User: The target is an RNA-binding protein from Flavobacteriia: MTEALNDFKAQNKLQKGFARVDVETAWKEVMGNGIMTYTTQIKYSGTTLFISLSSSVLREELLYGRTKIMENLNKHLGSDMIEKLVLR

The starting nanobody, numbered sequentially like the target, is: QVQLVESGGGMVQPGGSLRLSCAASGFTFSEYSMSWVRRAPGKGPEWVSYIFSRLGTTLYADSVKGRFTISRDNAKNTLYLQMNSLKPEDTALYYCARTEEYSNSDTYWGQGTQVTVSS

The predicted pose of the binder on its target:
């Protein structure tokens, strides 16, 4: 019981760490250098991806494409890891 | 089938200006985001500027902000790059590129047009 629980906790912690890194890498690879130049923070928490942008005009442009952006990111990730995209 | 043909390069002194053009064919130009990328001698590709299809939002690399202006004419299927206040560091082969909307995949490149900035 105790040993199995500790193994589960350790495995779960590693999976969350890998998922965050995979999602941050996906943003860079999918959106490209141009948008990365204007990206100041990438944060993945739960199933929500938070993106901070240094340009309000770019934020407006990406808001129009929010659904397509999530589709492209989840396709790259191989599963529906992102359920909500928040542009700050 | 997708074709991108850059033109307008040449030799210019520092502080000068050039206007690059990219004639696009083989796709619905107005539906795609477009970019300029350059390759300086002995260096890898460097992204220069980007223009979105939907709102026409423009993005610039820090090295060219305030000096370069990207624009497009969807009626003529042509992408432009106005380059002002040119510096020797801007010497490069300049490529026009098509990028899928909100994706860095399926990028197509032209043959490039040479820009040389020297005294």
């Amino acid at each position: 019981m105790t040993e199995a629980l500790n193994d589960f906790k350790a495995q779960n912690k590693l999976q969350k760490g890998f998922a965050r890194v995979d999602v941050e890498t996906a943003w860079k690879e999918v959106m490209g250098n141009g948008i990365m130049t204007y990206t100041t923070q990438i944060k993945y928490s739960g199933t929500t991806l938070f993106i901070s942008l240094s340009s309000s005009v770019l934020r407006e442009e990406l808001l129009y494409g929010r659904t397509k952006i999530m589709e492209n990111l989840n396709k790259h990730l191989g599963s529906d890891m992102i359920e909500k995209l928040v542009l700050r | 089938q997708v074709q991108l043909v850059e033109s307008g390069g040449g030799m210019v002194q520092p502080g000068g200006s050039l206007r690059l053009s990219c004639a696009a064919s083989g796709f619905t130009f107005s539906e795609y985001s477009m970019s300029w990328v350059r390759r300086a001698p002995g260096k890898g590709p460097e992204w220069v500027s980007y223009i979105f299809s939907r709102l026409g939002t423009t993005l610039y690399a820090d090295s060219v902000k305030g000096r370069f202006t990207i624009s497009r004419d969807n009626a003529k299927n042509t992408l432009y790059l106005q380059m002002n206040s040119l510096k020797p560091e801007d010497t490069a082969l300049y490529y026009c590129a098509r990028t899928e909307e909100y994706s860095n995949s399926d990028t197509y490149w032209g043959q490039g047009t040479q820009v040389t900035v020297s005294s």

All structures and binding changes here are computed predictions, not observations.

Does S53A/R54Y/S103L impair binding?

Expert: No, predicted binding is left intact. In CDR2, Y54 keeps arginine's contact with target Y64 and adds target E61, while position 53 stays off the interface. In CDR3, L103 settles against target N72, which serine only grazes. The added contact brings no clear benefit, so the starting design remains the parent sequence.

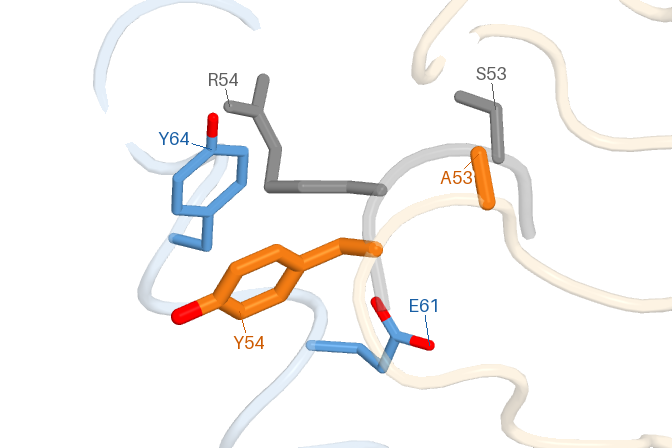
R54Y and S53A near target E61 and Y64, with old side chains gray, new ones orange and target residues blue. Dashes in these pictures mark polar contacts in a single prediction; some don't hold up in repeat predictions, and the text doesn't count them.

User: Would L59V/Y102F/N104E hurt the binder's grip?

Expert: Yes, it is predicted to weaken binding. The shorter V59 in CDR2 keeps target Y38 and L58 but loses G34 and I35. In CDR3, F102 lacks tyrosine's hydrogen bond to the target E61 backbone, while E104 preserves the backbone bond to target V30. Binder T57 also loses its backbone bond to target E61. The parent sequence stays.

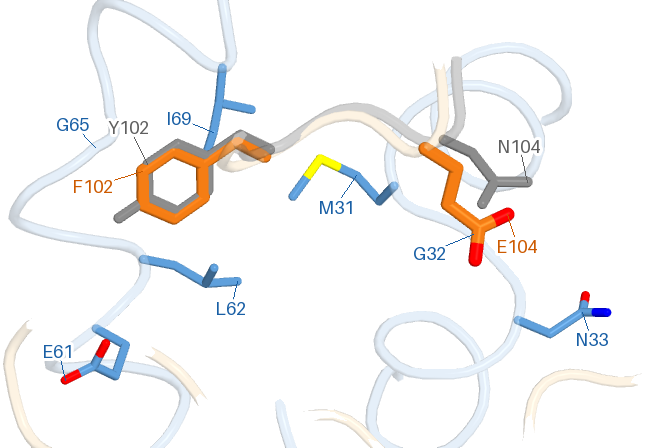
Y102F and N104E near target M31, G32, E61 and L62.

User: Does E100A/E101L/S103N make the association less stable?

Expert: No, computed stability is about the same. These CDR3 positions are peripheral before and after: 100 has no steady contact, and 101 and 103 only skim the target around N72. Binder T57 loses its backbone bond here too, so that loss need not be costly. Nothing is carried forward.

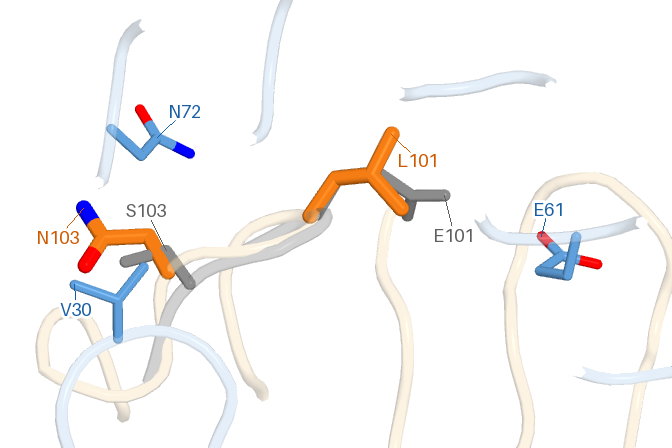
S103N and E101L near target V30, E61 and N72.

User: Does Y50H/Y102F impair binding?

Expert: No, it improves predicted binding and becomes the parent sequence. F102 gives up the hydroxyl bond to target E61 and, in this model, contact with K68, but still rests on target L62, G65 and I69 and keeps its backbone bond to N72. That largely nonpolar patch may suit phenylalanine. Neither residue at CDR2 position 50 makes steady contact, though either replacement could be responsible.

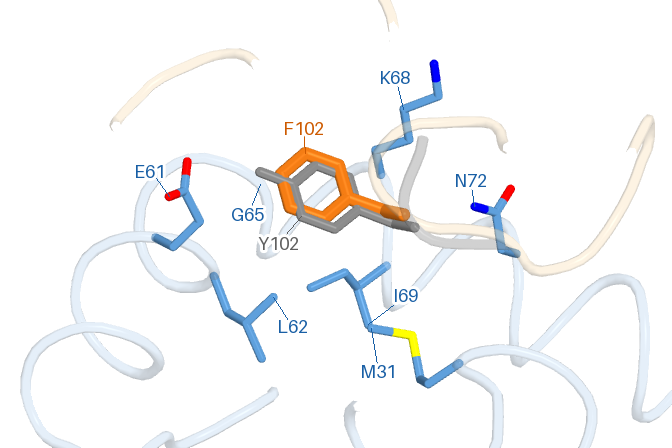
Y102F among target E61, L62, G65, I69 and N72.

User: Would R54H/L59F hurt the grip?

Expert: Yes, modelled binding is much weaker, and both are dropped. H54 meets target Y64 as arginine does, but F59 retains only target Y38, losing G34, I35 and L58. The ring may fit poorly where branched leucine sits. Binder T57 also loses its backbone bond.

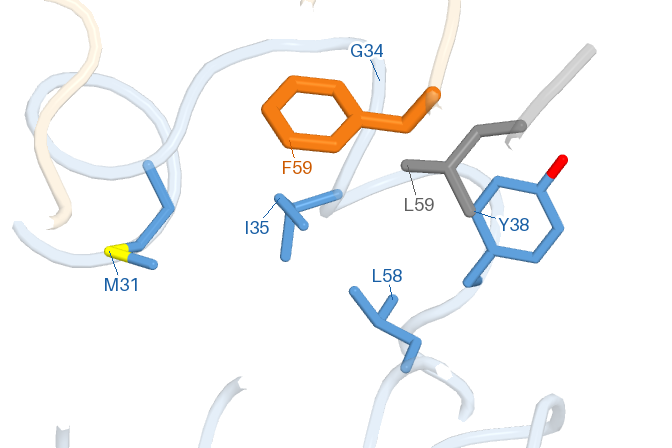
L59F near target G34, I35, Y38 and L58.

User: Does F52R/R54L/L55G destabilize the association?

Expert: Yes, it is predicted to be far less stable, so the parent sequence stays. No reliable pose emerges, leaving only the old contacts to reason from. Arginine would put a charge where CDR2's F52 covers target I35, L58 and L62, and glycine removes the side chain lying against target E60 and E61.

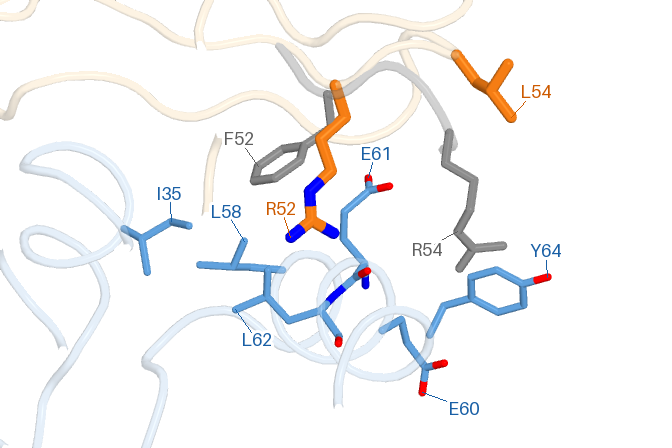
F52R and R54L laid onto the parent's pose, near target I35, L58 and Y64.

User: Does S33L/S103N/S105Q impair binding?

Expert: No, computed binding improves, and this becomes the parent sequence. In CDR3, N103 rests against target N72 and Q105 reaches target E29, where the serines make little contact. L33 in CDR1 stays off the interface. Binder W47, H50 and N104 gain target T37, G34 and M31 respectively, while binder F52 loses target L62 and binder L59 loses target G34 and I35. Broader CDR3 contact may help, but no replacement is isolated.

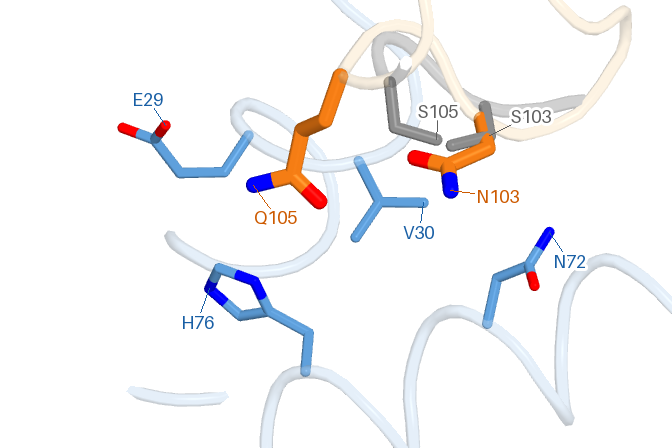
S105Q and S103N near target E29, V30, N72 and H76.

User: Would F52L/L55K/L59S loosen the binder's hold?

Expert: Yes, binding is expected to fall sharply, and the variant is discarded. It cannot be placed with confidence. Shrinking F52 and making both leucines polar plausibly strips nonpolar packing from target I35, Y38, L58 and E61.

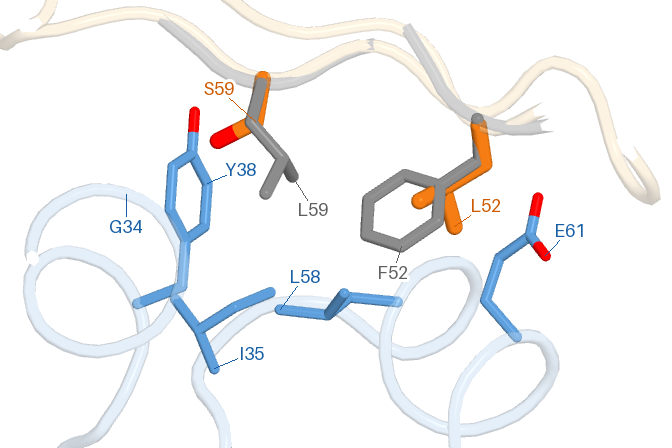
L59S and F52L laid onto the parent's pose, near target I35, Y38 and L58.

User: Does R54H/T57H/F102V make the complex less stable?

Expert: Yes, far less stable in the prediction, so the parent sequence stands. The pose is uncertain. Histidine may disrupt T57's hydrogen bonds to target E61, and valine is probably too small to span target L62, G65, K68 and I69 as the parent's F102 does.

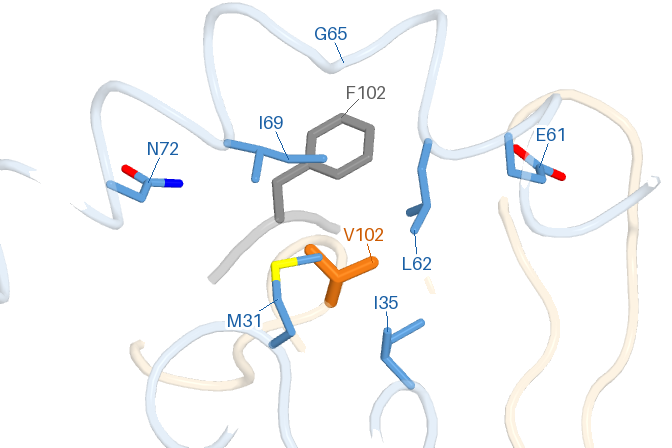
F102V laid onto the parent's pose, near target L62, G65 and I69.

User: Does R54V/T57S/N103F impair binding?

Expert: Yes, predicted binding is severely impaired, and nothing is kept. S57 still hydrogen-bonds to target E61 but loses target V57, suggesting that threonine's methyl matters. V54 and F103 retain target Y64 and N72 respectively. Contacts with target T37, M31 and E29 also disappear elsewhere, so the cost may be shared.

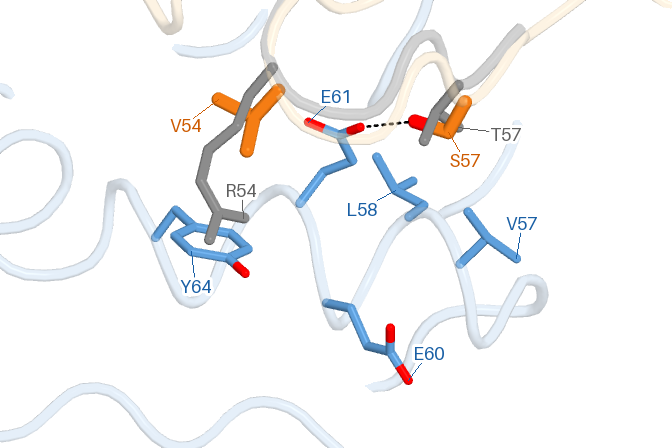
T57S and R54V near target V57, E61 and Y64.

User: Would F52M/L59Q/F102T hurt the grip?

Expert: Yes, modelled binding weakens greatly, and the parent sequence stays. There is no dependable pose to inspect. Removing both rings and making position 59 polar likely undermines packing around target L58 and I69 together.

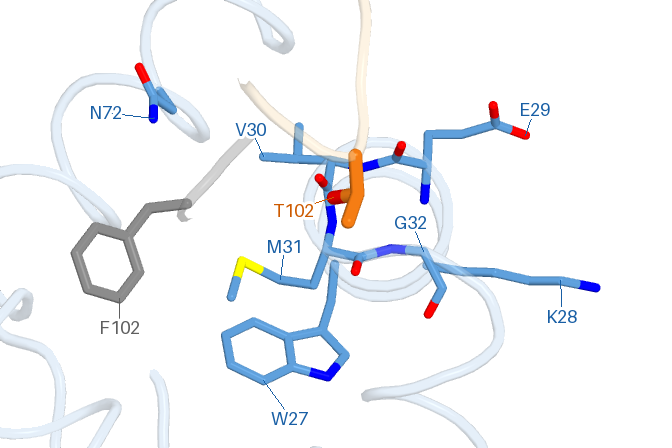
F102T laid onto the parent's pose, near target V30, M31 and N72.

User: Does F52R/T57Y destabilize the association?

Expert: Yes, computed stability drops steeply, and neither is kept. The binding geometry is unresolved. Arginine may be ill suited to target I35 and L58, and tyrosine may be too bulky for threonine's place beside target V57 and E61.

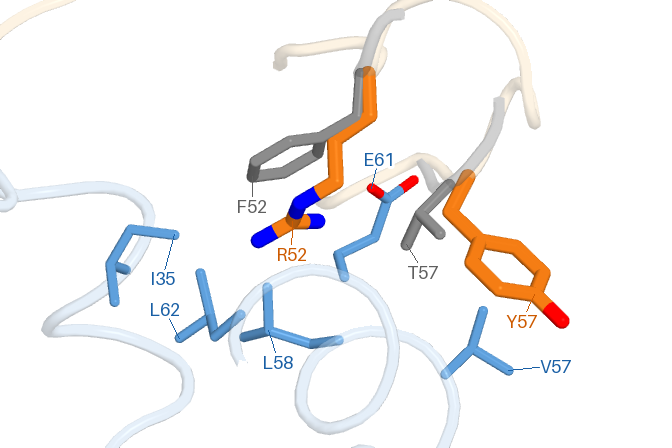
F52R and T57Y laid onto the parent's pose, near target I35, V57, L58 and E61.

User: Does T57V/L59V/F102T impair binding?

Expert: Yes, heavily, according to the prediction, so the parent sequence remains. Binder V57 resembles threonine in shape and still touches target V57, but makes no hydrogen bonds to target E61. Binder V59 loses target L58, and T102 loses target L62 despite gaining a hydrogen bond to target N72. Together with the T57S step, this suggests threonine's hydroxyl and methyl both count.

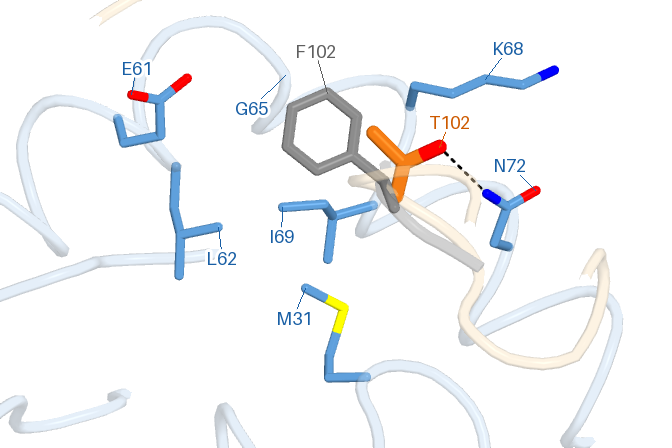
F102T near target L62, G65, I69 and N72.

User: Would F52M/L55F/G56D weaken the binder's hold?

Expert: Yes, predicted binding is far weaker, and the variant is dropped. M52 keeps target E61 but loses I35 and L58. F55 trades target E60 for Y64, while D56, like glycine, only grazes target E61, though it now brings a like charge. Binder N104 and Q105 lose target M31 and E29, and new contacts elsewhere apparently cannot compensate.

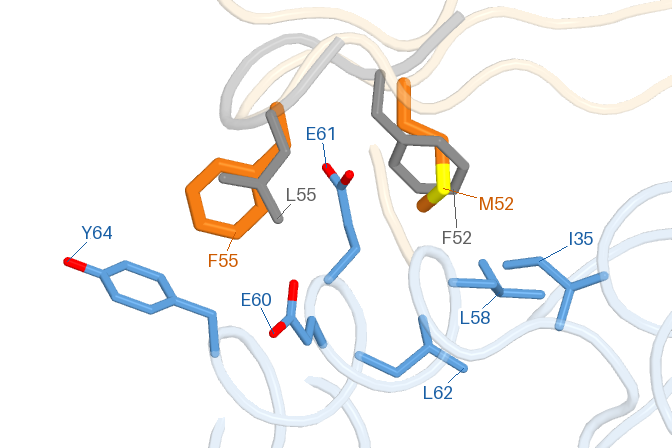
F52M and L55F near target I35, L58, E61 and Y64.

User: Does E31D/T99I/E100A make the association less stable?

Expert: No, it is predicted to become more stable, and this is the new parent sequence. Position 31 in CDR1 and positions 99 and 100 in CDR3 make no steady target contact before or after, so direct contacts do not explain the gain. Binder E101 no longer lies close to target E61, which may relieve charge repulsion.

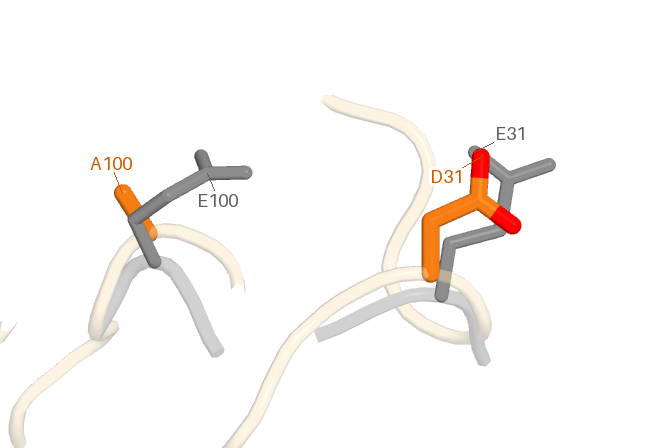
E31D and E100A, with no target residue close enough to draw.

User: Does E101Q/F102Y/Q105D impair binding?

Expert: Yes, computed binding suffers badly, and the parent sequence stays. The parent's Q105 lies against target E29 and V30 and hydrogen-bonds to target H76. The shorter D105 hardly reaches this patch and may be repelled by E29. Q101 remains peripheral. Y102 regains its bond to the target E61 backbone, but binder R54 and T57 lose bonds to target E60 and E61.

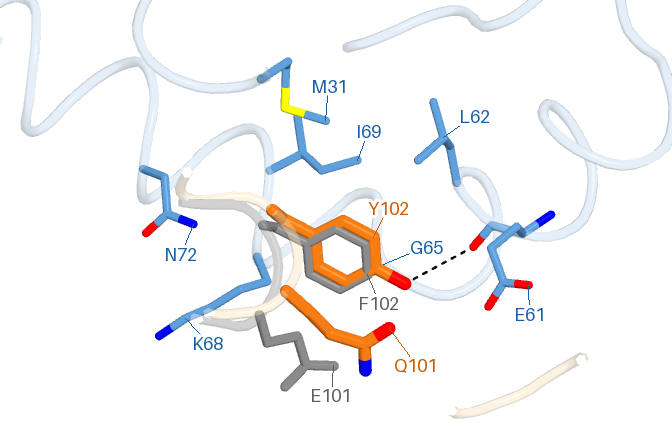
F102Y and E101Q near target E61, K68 and N72, with the parent laid onto the new pose.

User: Would H50Y/F102Y/Q105D hurt the grip?

Expert: Yes, much weaker binding is expected, and nothing is carried forward. Y50 adds target I35 and Y102 bonds to target E61, but D105 again forfeits glutamine's contacts, and binder R54, L55 and T57 lose hydrogen bonds to target E60 or E61. This step and the previous one share F102Y/Q105D, implicating that pair without separating its members.

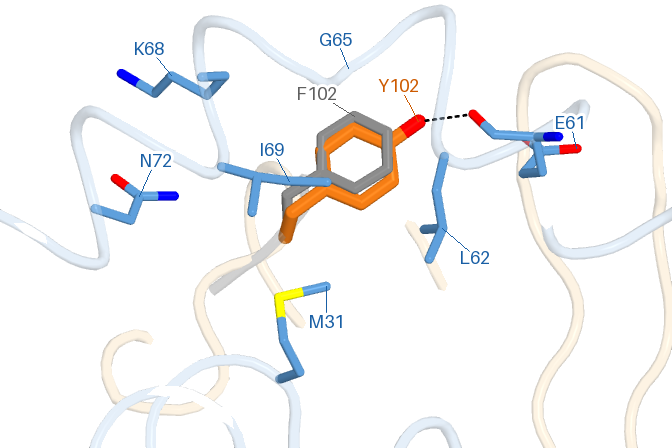
F102Y near target M31, E61, L62 and I69.

User: Does T57L/E101D/F102Y destabilize the complex?

Expert: Yes, modelled stability falls greatly, so the parent sequence stands. No trustworthy pose shows why. Leucine cannot supply threonine's side-chain bond to target E61, although the peripheral E101D and the added hydroxyl at 102 may also contribute.

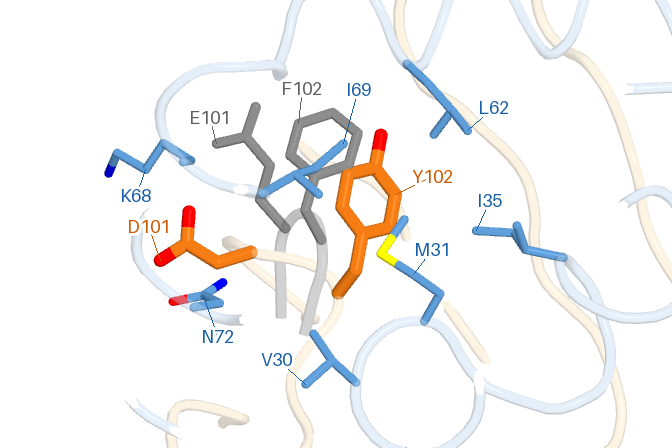
F102Y and E101D near target L62, K68, I69 and N72.

User: Does L55I/L59V/F102R impair binding?

Expert: Yes, predicted binding is far poorer, and the variant is set aside. Its placement is uncertain. Arginine would bring charge onto target L62 and I69, next to positive K68, while the beta-branched replacements may fit less well than the leucines against target E61 and L58.

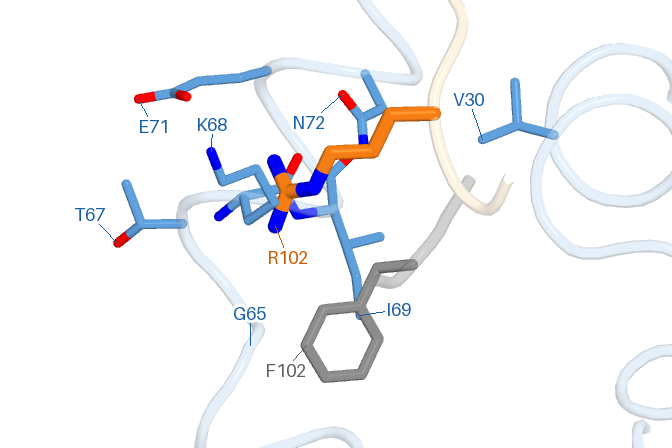
F102R laid onto the parent's pose, near target G65, K68 and I69.

User: Which design is best overall?

Expert: The one combining Y50H/Y102F, S33L/S103N/S105Q and E31D/T99I/E100A. It is predicted to bind far better than the start, with a confidently modelled interface: QVQLVESGGGMVQPGGSLRLSCAASGFTFSDYLMSWVRRAPGKGPEWVSHIFSRLGTTLYADSVKGRFTISRDNAKNTLYLQMNSLKPEDTALYYCARIAEFNNQDTYWGQGTQVTVSS

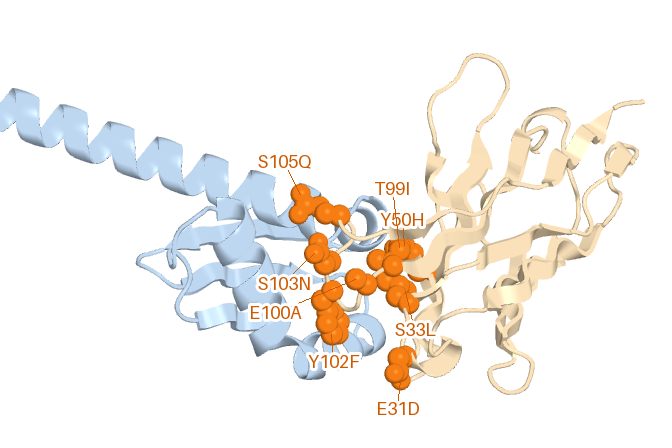
The final complex, with the target pale blue, the binder pale orange and side chains that differ from the start as orange spheres.

User: What does this target want from a binder?

Expert: The predictions favor nonpolar packing on its helices, with hydrogen bonds around target E61. Because the replacements come in groups, individual preferences are inferences.

In CDR2, they favor phenylalanine at 52 over target I35 and L58, leucine at 55 against target E60 and E61, and leucine at 59 against target Y38 and L58. Threonine at 57 offers a methyl to target V57 and a hydroxyl to target E61.

In CDR3, they favor phenylalanine at 102 over target L62, G65 and I69, asparagine at 103 beside target N72, a backbone bond from 104 to target V30, and neutral glutamine at 105 reaching target E29 and H76.

They disfavor smaller or charged residues at 52 and 102, reshaping 55, 57 or 59, and acidic side chains near target E29 or E61.